# A two-helix binder against an ALF repeat protein

Our starting design was a 66-residue minibinder, two helices joined by a loop, lying across a largely helical surface. That surface belonged to an ALF repeat-containing protein from Streptomyces mirabilis, possibly a single domain of it.

Target: MATLIALVMVLGVDLRPAAAEGEALVYSRYDVVDAWEYGGPGVRGAAAVALVGSDADVQTFMAKELPDLEVEDLQVQVAQVMAIGGPAVRKAAGVALGGGEEELQAFLDDSFVPAYEEDLRVQVASVMAFGGPGVKKAASAALDGTADD

Starting binder: SSRIDEMIERIDRLEEEVEEIYRAYKKNADPDDPDDQEALEALEEMLDGLRERYEFQEARRRRRRR

Predicted complex (target, then binder):
Amino acid sequence: MATLIALVMVLGVDLRPAAAEGEALVYSRYDVVDAWEYGGPGVRGAAAVALVGSDADVQTFMAKELPDLEVEDLQVQVAQVMAIGGPAVRKAAGVALGGGEEELQAFLDDSFVPAYEEDLRVQVASVMAFGGPGVKKAASAALDGTADD
Amino acid sequence: SSRIDEMIERIDRLEEEVEEIYRAYKKNADPDDPDDQEALEALEEMLDGLRERYEFQEARRRRRRR
């Protein structure tokens, strides 16, 4: 809400004498395009609005809005992974959702795949329990052949 | 991070393992046994999920490498 006043005051001519917080322009529209290109849905939506706004809107977006939107977009990504996950993935995702940007990124980049693998190996073991002895032996031999490398 | 490359490799290995299990199971499965058909369907879903995870991790790598 505090930044809403700065956004409302952003008009090309009027903003020179009452510029938004931070008199020096730290960010350009190039920075906003870069955020848009690599951002998730929340970042892209707000970036598009900032691009058609004033220089002050650009500063507010880059300095105030972007950090929170990046975290929110990461939270959505972790929640999406959680929705398709088994017990290990859901547990690791839940821990990450309780953290900040660094914890969310570490889950997506590092912790997700081992948790997914753990859940997957349980599923494979369950499937192998359905077959008769011959099918179980054939499936186990295929698995051993893969690992024999 | 540097670990995302390792995670993509782990997904590739998992997909190869599940695919070999799937092929062996499918070769030996009884088409009239509903448990065998349910198992084959579960393995197909696992392979689809692994392909989706590969794409997800690749997208993460592309953004991080930028």

All structures and binding outcomes here were computed, and none was tested by experiment.

In the middle, the binder's L14, M46 and L50 gathered around the target's L120. Beside them, its R10 and E17 formed salt bridges with the target's E117 and R121. At one end, the binder's Y25 met the target's V127 and V135; at the other, its R60 and R64 paired with the target's D109. Each round mutated the working design, the best one so far.

## The central patch and its charged neighbours

Round 1 brought L14V, E16D and E17D: predicted binding deteriorated sharply against the working design. The binder's L14 had rested on the target's E117 and L120, and its E17 had paired with R121, while position 16 had no stable partner. The variant could not be placed reliably, perhaps because the shorter side chains no longer reached.

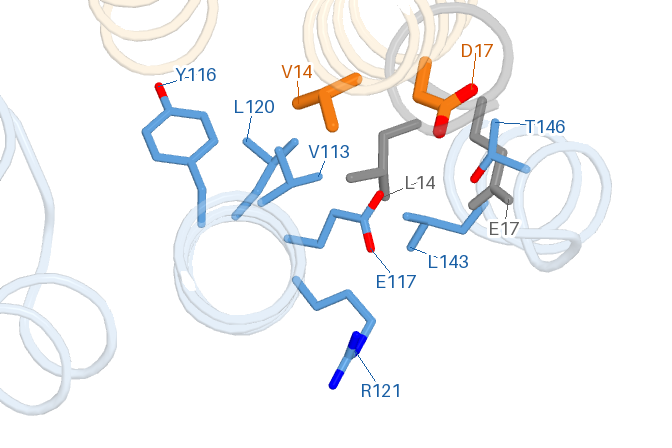
L14V and E17D near the target's E117, L120 and R121, with old side chains gray, new ones orange and target residues blue. These views use one predicted model apiece and draw its polar contacts as dashes; the discussion ignores those that don't recur across predictions.

In round 2, adding E16L, R60E and R63M was expected to make binding much weaker. No dependable pose emerged. The binder's R63 had only grazed the target, but R60 had paired with the target's D109, so a glutamate there plausibly turned attraction into repulsion.

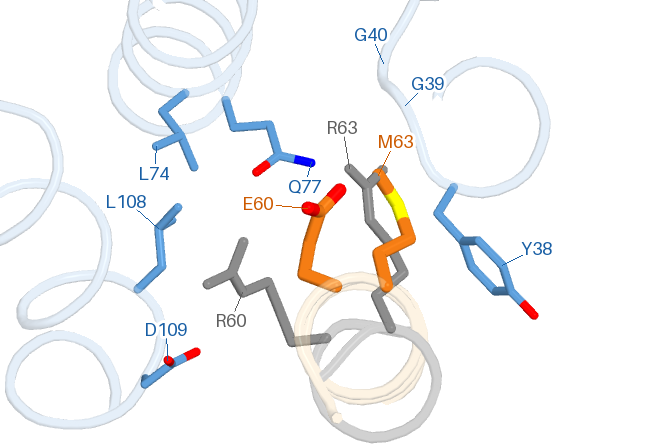
R60E and R63M, overlaid on the earlier pose, near the target's Y38, L108 and D109.

Per the model, round 3's R10I and R63H probably impaired recognition severely. Again the binder found no clear position. Its R10 had leaned on the target's P114 and paired with E117, and isoleucine cannot supply that charge, though R63H may have contributed too.

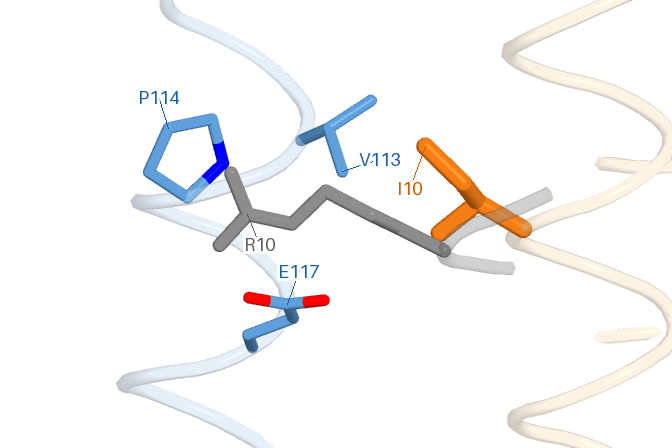
R10I beside the target's V113, P114 and E117.

The round 4 binder, carrying A24E, M46Q and L50I, fell far below the working design in predicted binding. Its A24 had been peripheral, while M46 and L50 had covered the target's L120 and its neighbours. A polar amide and a differently branched side chain may have fitted that greasy patch poorly, but there was no trustworthy pose to check.

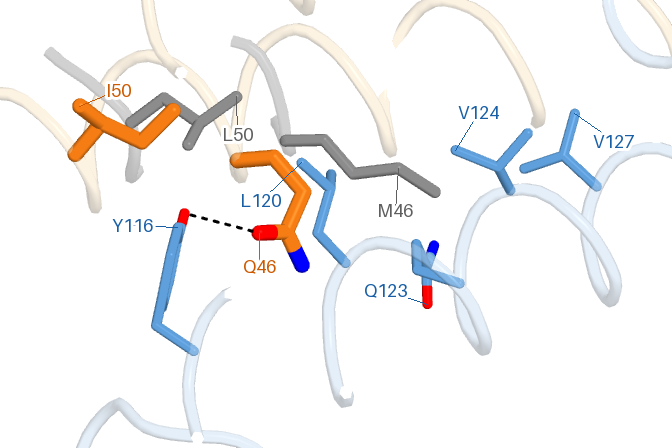
M46Q and L50I facing the target's Y116, L120, Q123 and V124.

## Around the target's glycine-rich turn

Round 5 combined M7W, I21V and Y25F: computed binding dropped steeply. The binder's W7 made a hydrogen bond to the backbone of the target's D109, but V21 lost the packing against A139 and L143. Its F25 touched more of the target's alanines while losing the tyrosine's hydrogen bond to G131. With gains and losses mixed, no single cause stood out.

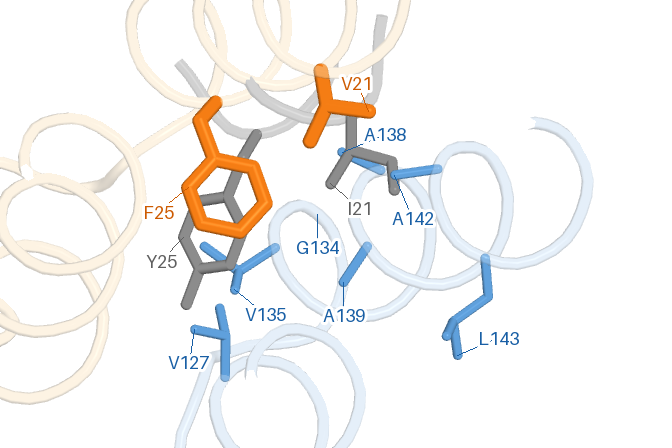
Y25F and I21V near the target's V127, V135, A139 and L143.

In round 6, adding Y25V and N28Y was predicted to make binding tighter. The binder's V25 kept only the target's V135. But where N28 had hardly made contact, Y28 lay across the target's G134, K137, A138 and A141. Glycine and alanine leave a flat surface that suits a ring. The binder's D33 also reached the target's P133, and D36 made a hydrogen bond to the backbone of G132. The two mutations were carried forward together in the new working design.

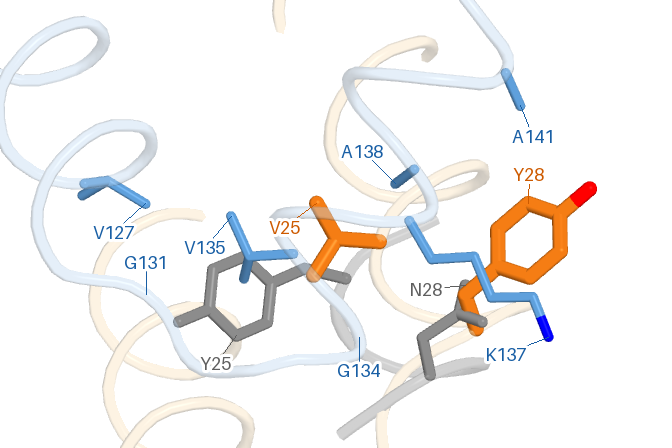
Y25V and N28Y against the target's V135, K137, A138 and A141.

According to the model, R10T and G49D in round 7 probably did serious harm to recognition. The binder's G49 had just brushed the target's Y116, whereas R10 had held the salt bridge to E117. As in round 3, the pose became uncertain with that arginine gone, which made its loss the natural suspect.

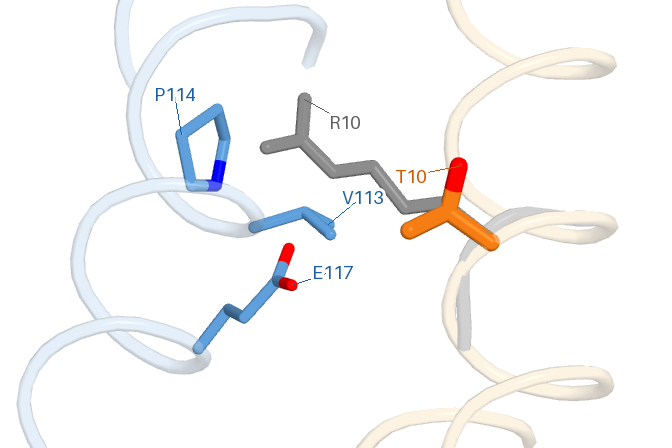
R10T, overlaid on the earlier pose, beside the target's V113, P114 and E117.

Carrying A24G and A39L, the round 8 binder badly underperformed the working design in predicted binding. Its G24 gave up a faint touch on the target's A138, and L39 pressed on V127. Meanwhile the binder's Y28 lost the target's G134, K137 and A141. The larger leucine may have propped this end away, although glycine can also loosen a helix.

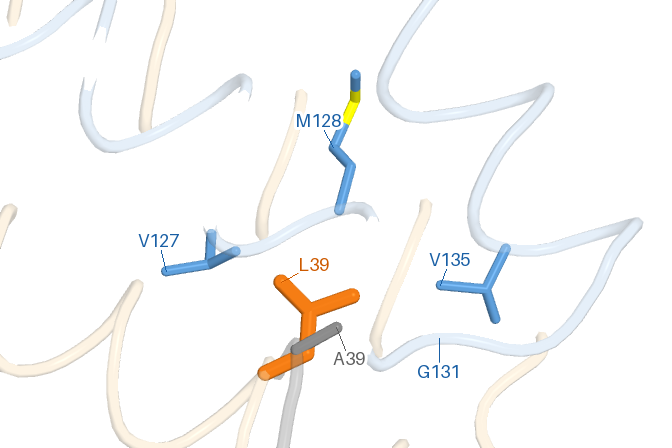
A39L near the target's V127, M128, G131 and V135.

Round 9 tried E17D, I21M and L43M: modelled binding was far poorer. The binder's I21 had by now been a marginal contact, and L43 had sat on the target's V127. No reliable pose remained. This was the second such result involving E17D, suggesting that aspartate was too short for the target's R121, though it was never tried alone.

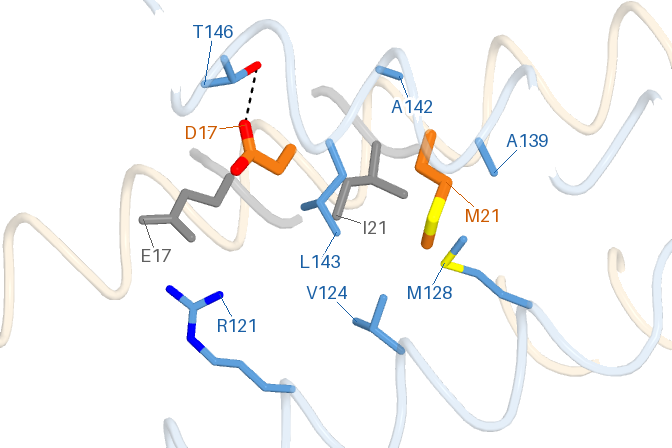
I21M and E17D near the target's R121, V124 and M128.

## The aromatic patch and the acidic edge

In round 10, adding L14M, G49D and R53L was expected to strengthen binding. The binder's M14 kept the target's E117 and L120 and added Y116, which D49 only skimmed. Its L53 covered the target's F112 and Y116 as arginine had, but without a charge against the rings, plausibly a better match. The binder's V18, E52 and F56 gained contacts, while I4, M7 and Q57 each lost one. All three mutations entered the working design. Since G49D was tolerated here, suspicion in round 7 fell further on R10T.

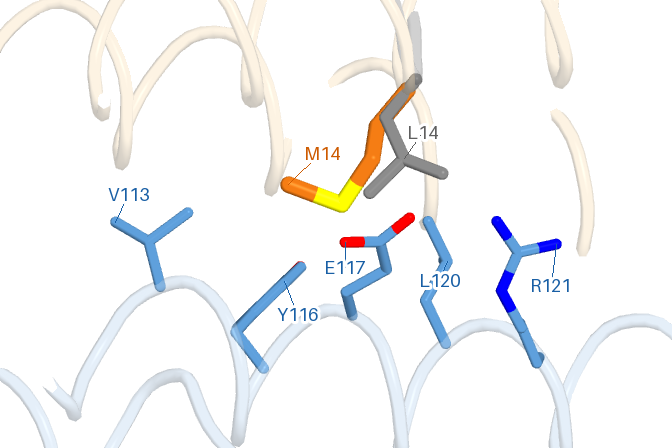
L14M among the target's Y116, E117 and L120.

By the model's account, round 11's R3D, A39K and L50Y probably damaged recognition greatly. The complex had no convincing arrangement, and each mutation offered a possible reason. The binder's D3 replaced a salt bridge to the target's D110 with a like charge, K39 brought a long, charged side chain near V127, and Y50 added bulk where leucine had met Y116 and L120.

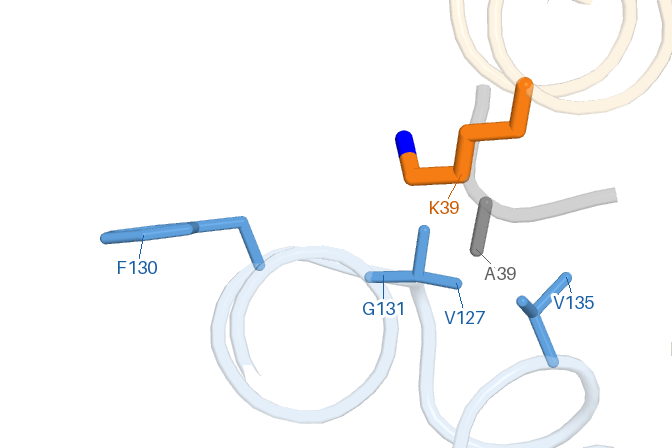
A39K near the target's V127, F130, G131 and V135.

The round 12 binder, with M7Q and E20G, roughly matched the working design in predicted binding. Its Q7 kept the target's V113 but let go of P114, and position 20 had no steady partner either way. The binder's M14 also slipped off the target's Y116 at no evident cost. The working design stayed unchanged.

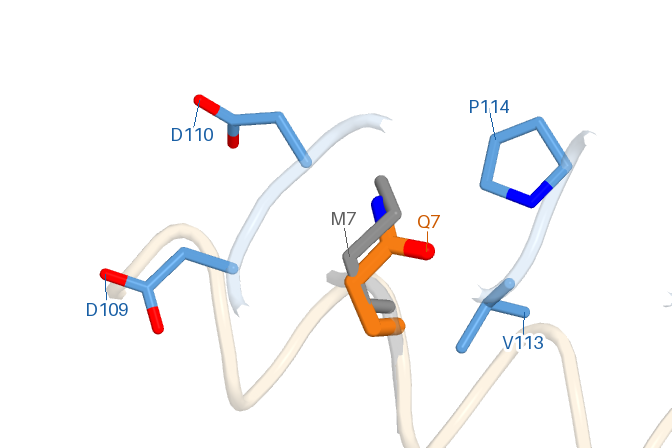
M7Q beside the target's V113 and P114.

Round 13 took M7Q, M14L and A59E: computed binding held about steady, and none was kept. The binder's Q7 touched the target's D109 and V113, L14 retained E117 and L120 but not Y116, and E59 stayed clear. Restoring leucine made little apparent difference, hinting that round 10's gain owed more to R53L or G49D.

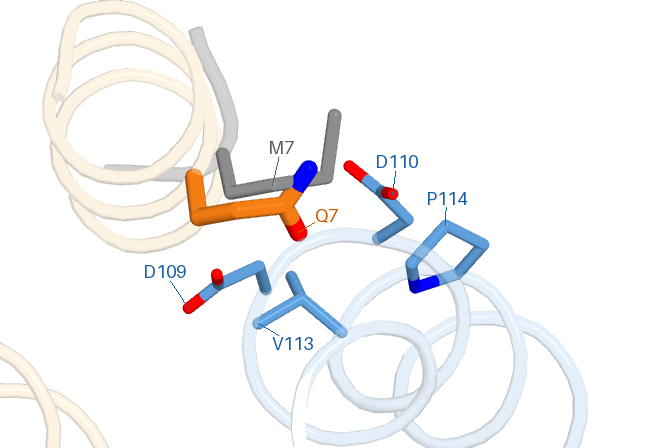
M7Q near the target's D109, D110 and V113.

## Along the second helix and the rims

In round 14, adding K27Q, Q57R and R66Q was predicted to weaken binding. The binder's R57 kept the hydrogen bond to the backbone of the target's L108 and added F112, and Q66 settled on Y38. Its Q27, however, lost the lysine's salt bridge to the target's D148, which may have outweighed the extra packing.

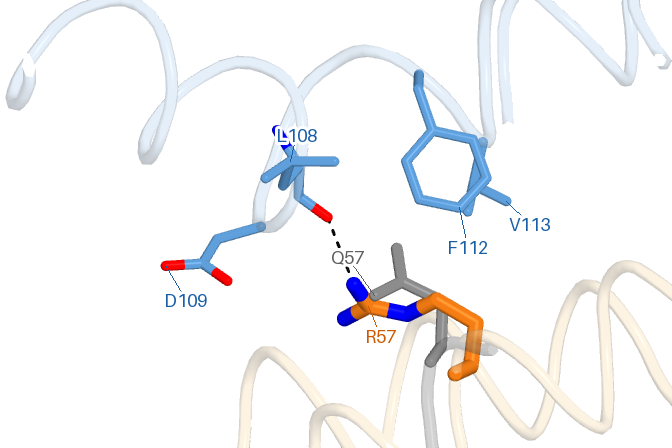
Q57R beside the target's L108, D109 and F112.

Per the model, round 15's M46I and F56M probably left recognition intact. The binder's I46 held the target's L120 and Q123 but lost V124. Its M56 kept V81 and traded Q77, L108 and F112 for Q80. New contacts from the binder's I21 and V25 to the target's M128 may have compensated. Neither mutation was adopted.

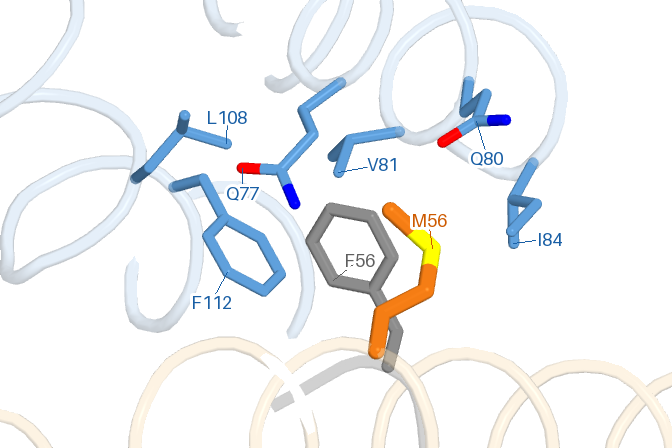
F56M near the target's Q80, V81, L108 and F112.

With M14F, Y28R and L50F, the round 16 binder trailed the working design by a wide margin in predicted binding. Its F14 touched only the target's E117, although F50 retained Y116 and L120. Its R28 lost the target's K137 and A141, and D33 and D36 lost contacts with the turn. Two new rings may have crowded the centre, and arginine probably made a poor neighbour for the target's lysine.

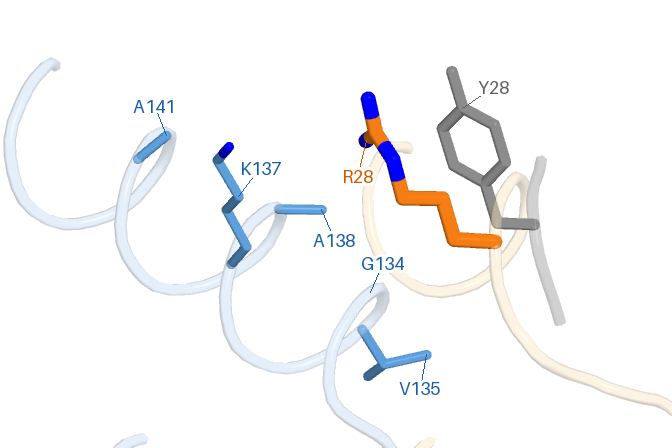
Y28R against the target's G134, K137, A138 and A141.

Round 17 introduced A42K, L53Y and R60Q: modelled binding declined. The binder's K42 leaned on the target's V127, and Y53 added V81 and I84 to the leucine's contacts, while E52 and F56 each lost one. Its Q60 gave up the salt bridge to the target's D109 and the hydrogen bonds to Q77 and L108. Together with round 2, that pointed to a need for arginine there.

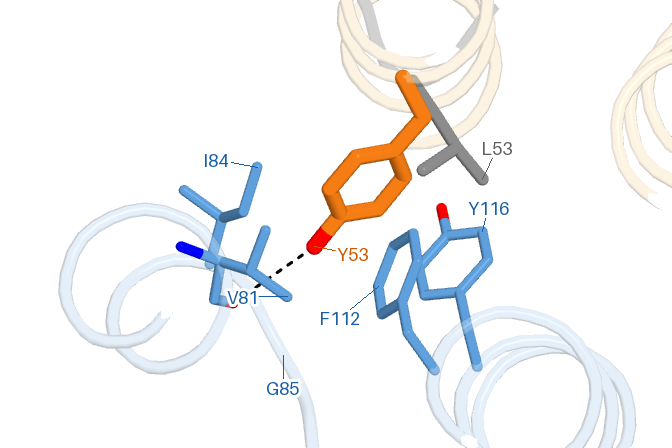
L53Y among the target's V81, I84, F112 and Y116.

In round 18, adding R3H and A24G was expected to leave binding no different, and neither was kept. The binder's H3 swapped the salt bridge to the target's D110 for a hydrogen bond, and G24 grazed A138 as alanine had. Glycine being tolerated here made A39L the likelier problem in round 8.

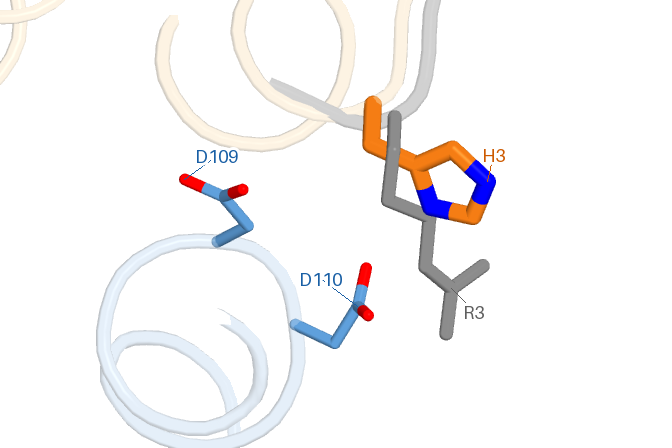
R3H beside the target's D109 and D110.

## The whole interface

The best design was the one from round 10, carrying L14M, Y25V, N28Y, G49D and R53L. Its interface was modelled with confidence, and its predicted binding was far better than the start's.

Final binder: SSRIDEMIERIDRMEEEVEEIYRAVKKYADPDDPDDQEALEALEEMLDDLRELYEFQEARRRRRRR

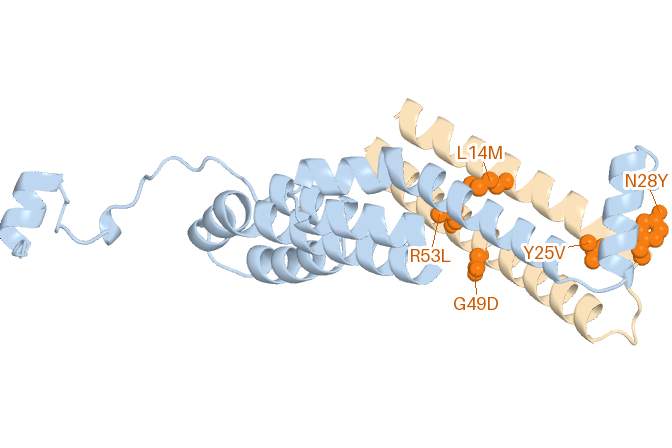
The final complex, with the target pale blue, the binder pale orange and side chains that differ from the start as orange spheres.

So what did this target want? Mutations always came in groups, so these are inferences. The predictions favored medium-sized hydrophobic side chains over the target's F112, Y116 and L120: methionine or leucine at binder position 14, methionine or isoleucine at 46, and leucine at 50 and 53. Near the target's turn, they favored the binder's V25 and Y28 together, with D36 bonding to the target's backbone and a small residue at 39.

Around that core, they favored long, complementary charges: the binder's R10, E17, K27 and R60 opposite the target's E117, R121, D148 and D109. Binder positions 3, 7, 20, 24, 56 and 59 appeared more forgiving. The predictions argued against shortening or neutralizing those four charged side chains, placing acids opposite the target's D109 and D110, enlarging position 39, or crowding the centre with aromatic rings at 14 and 50.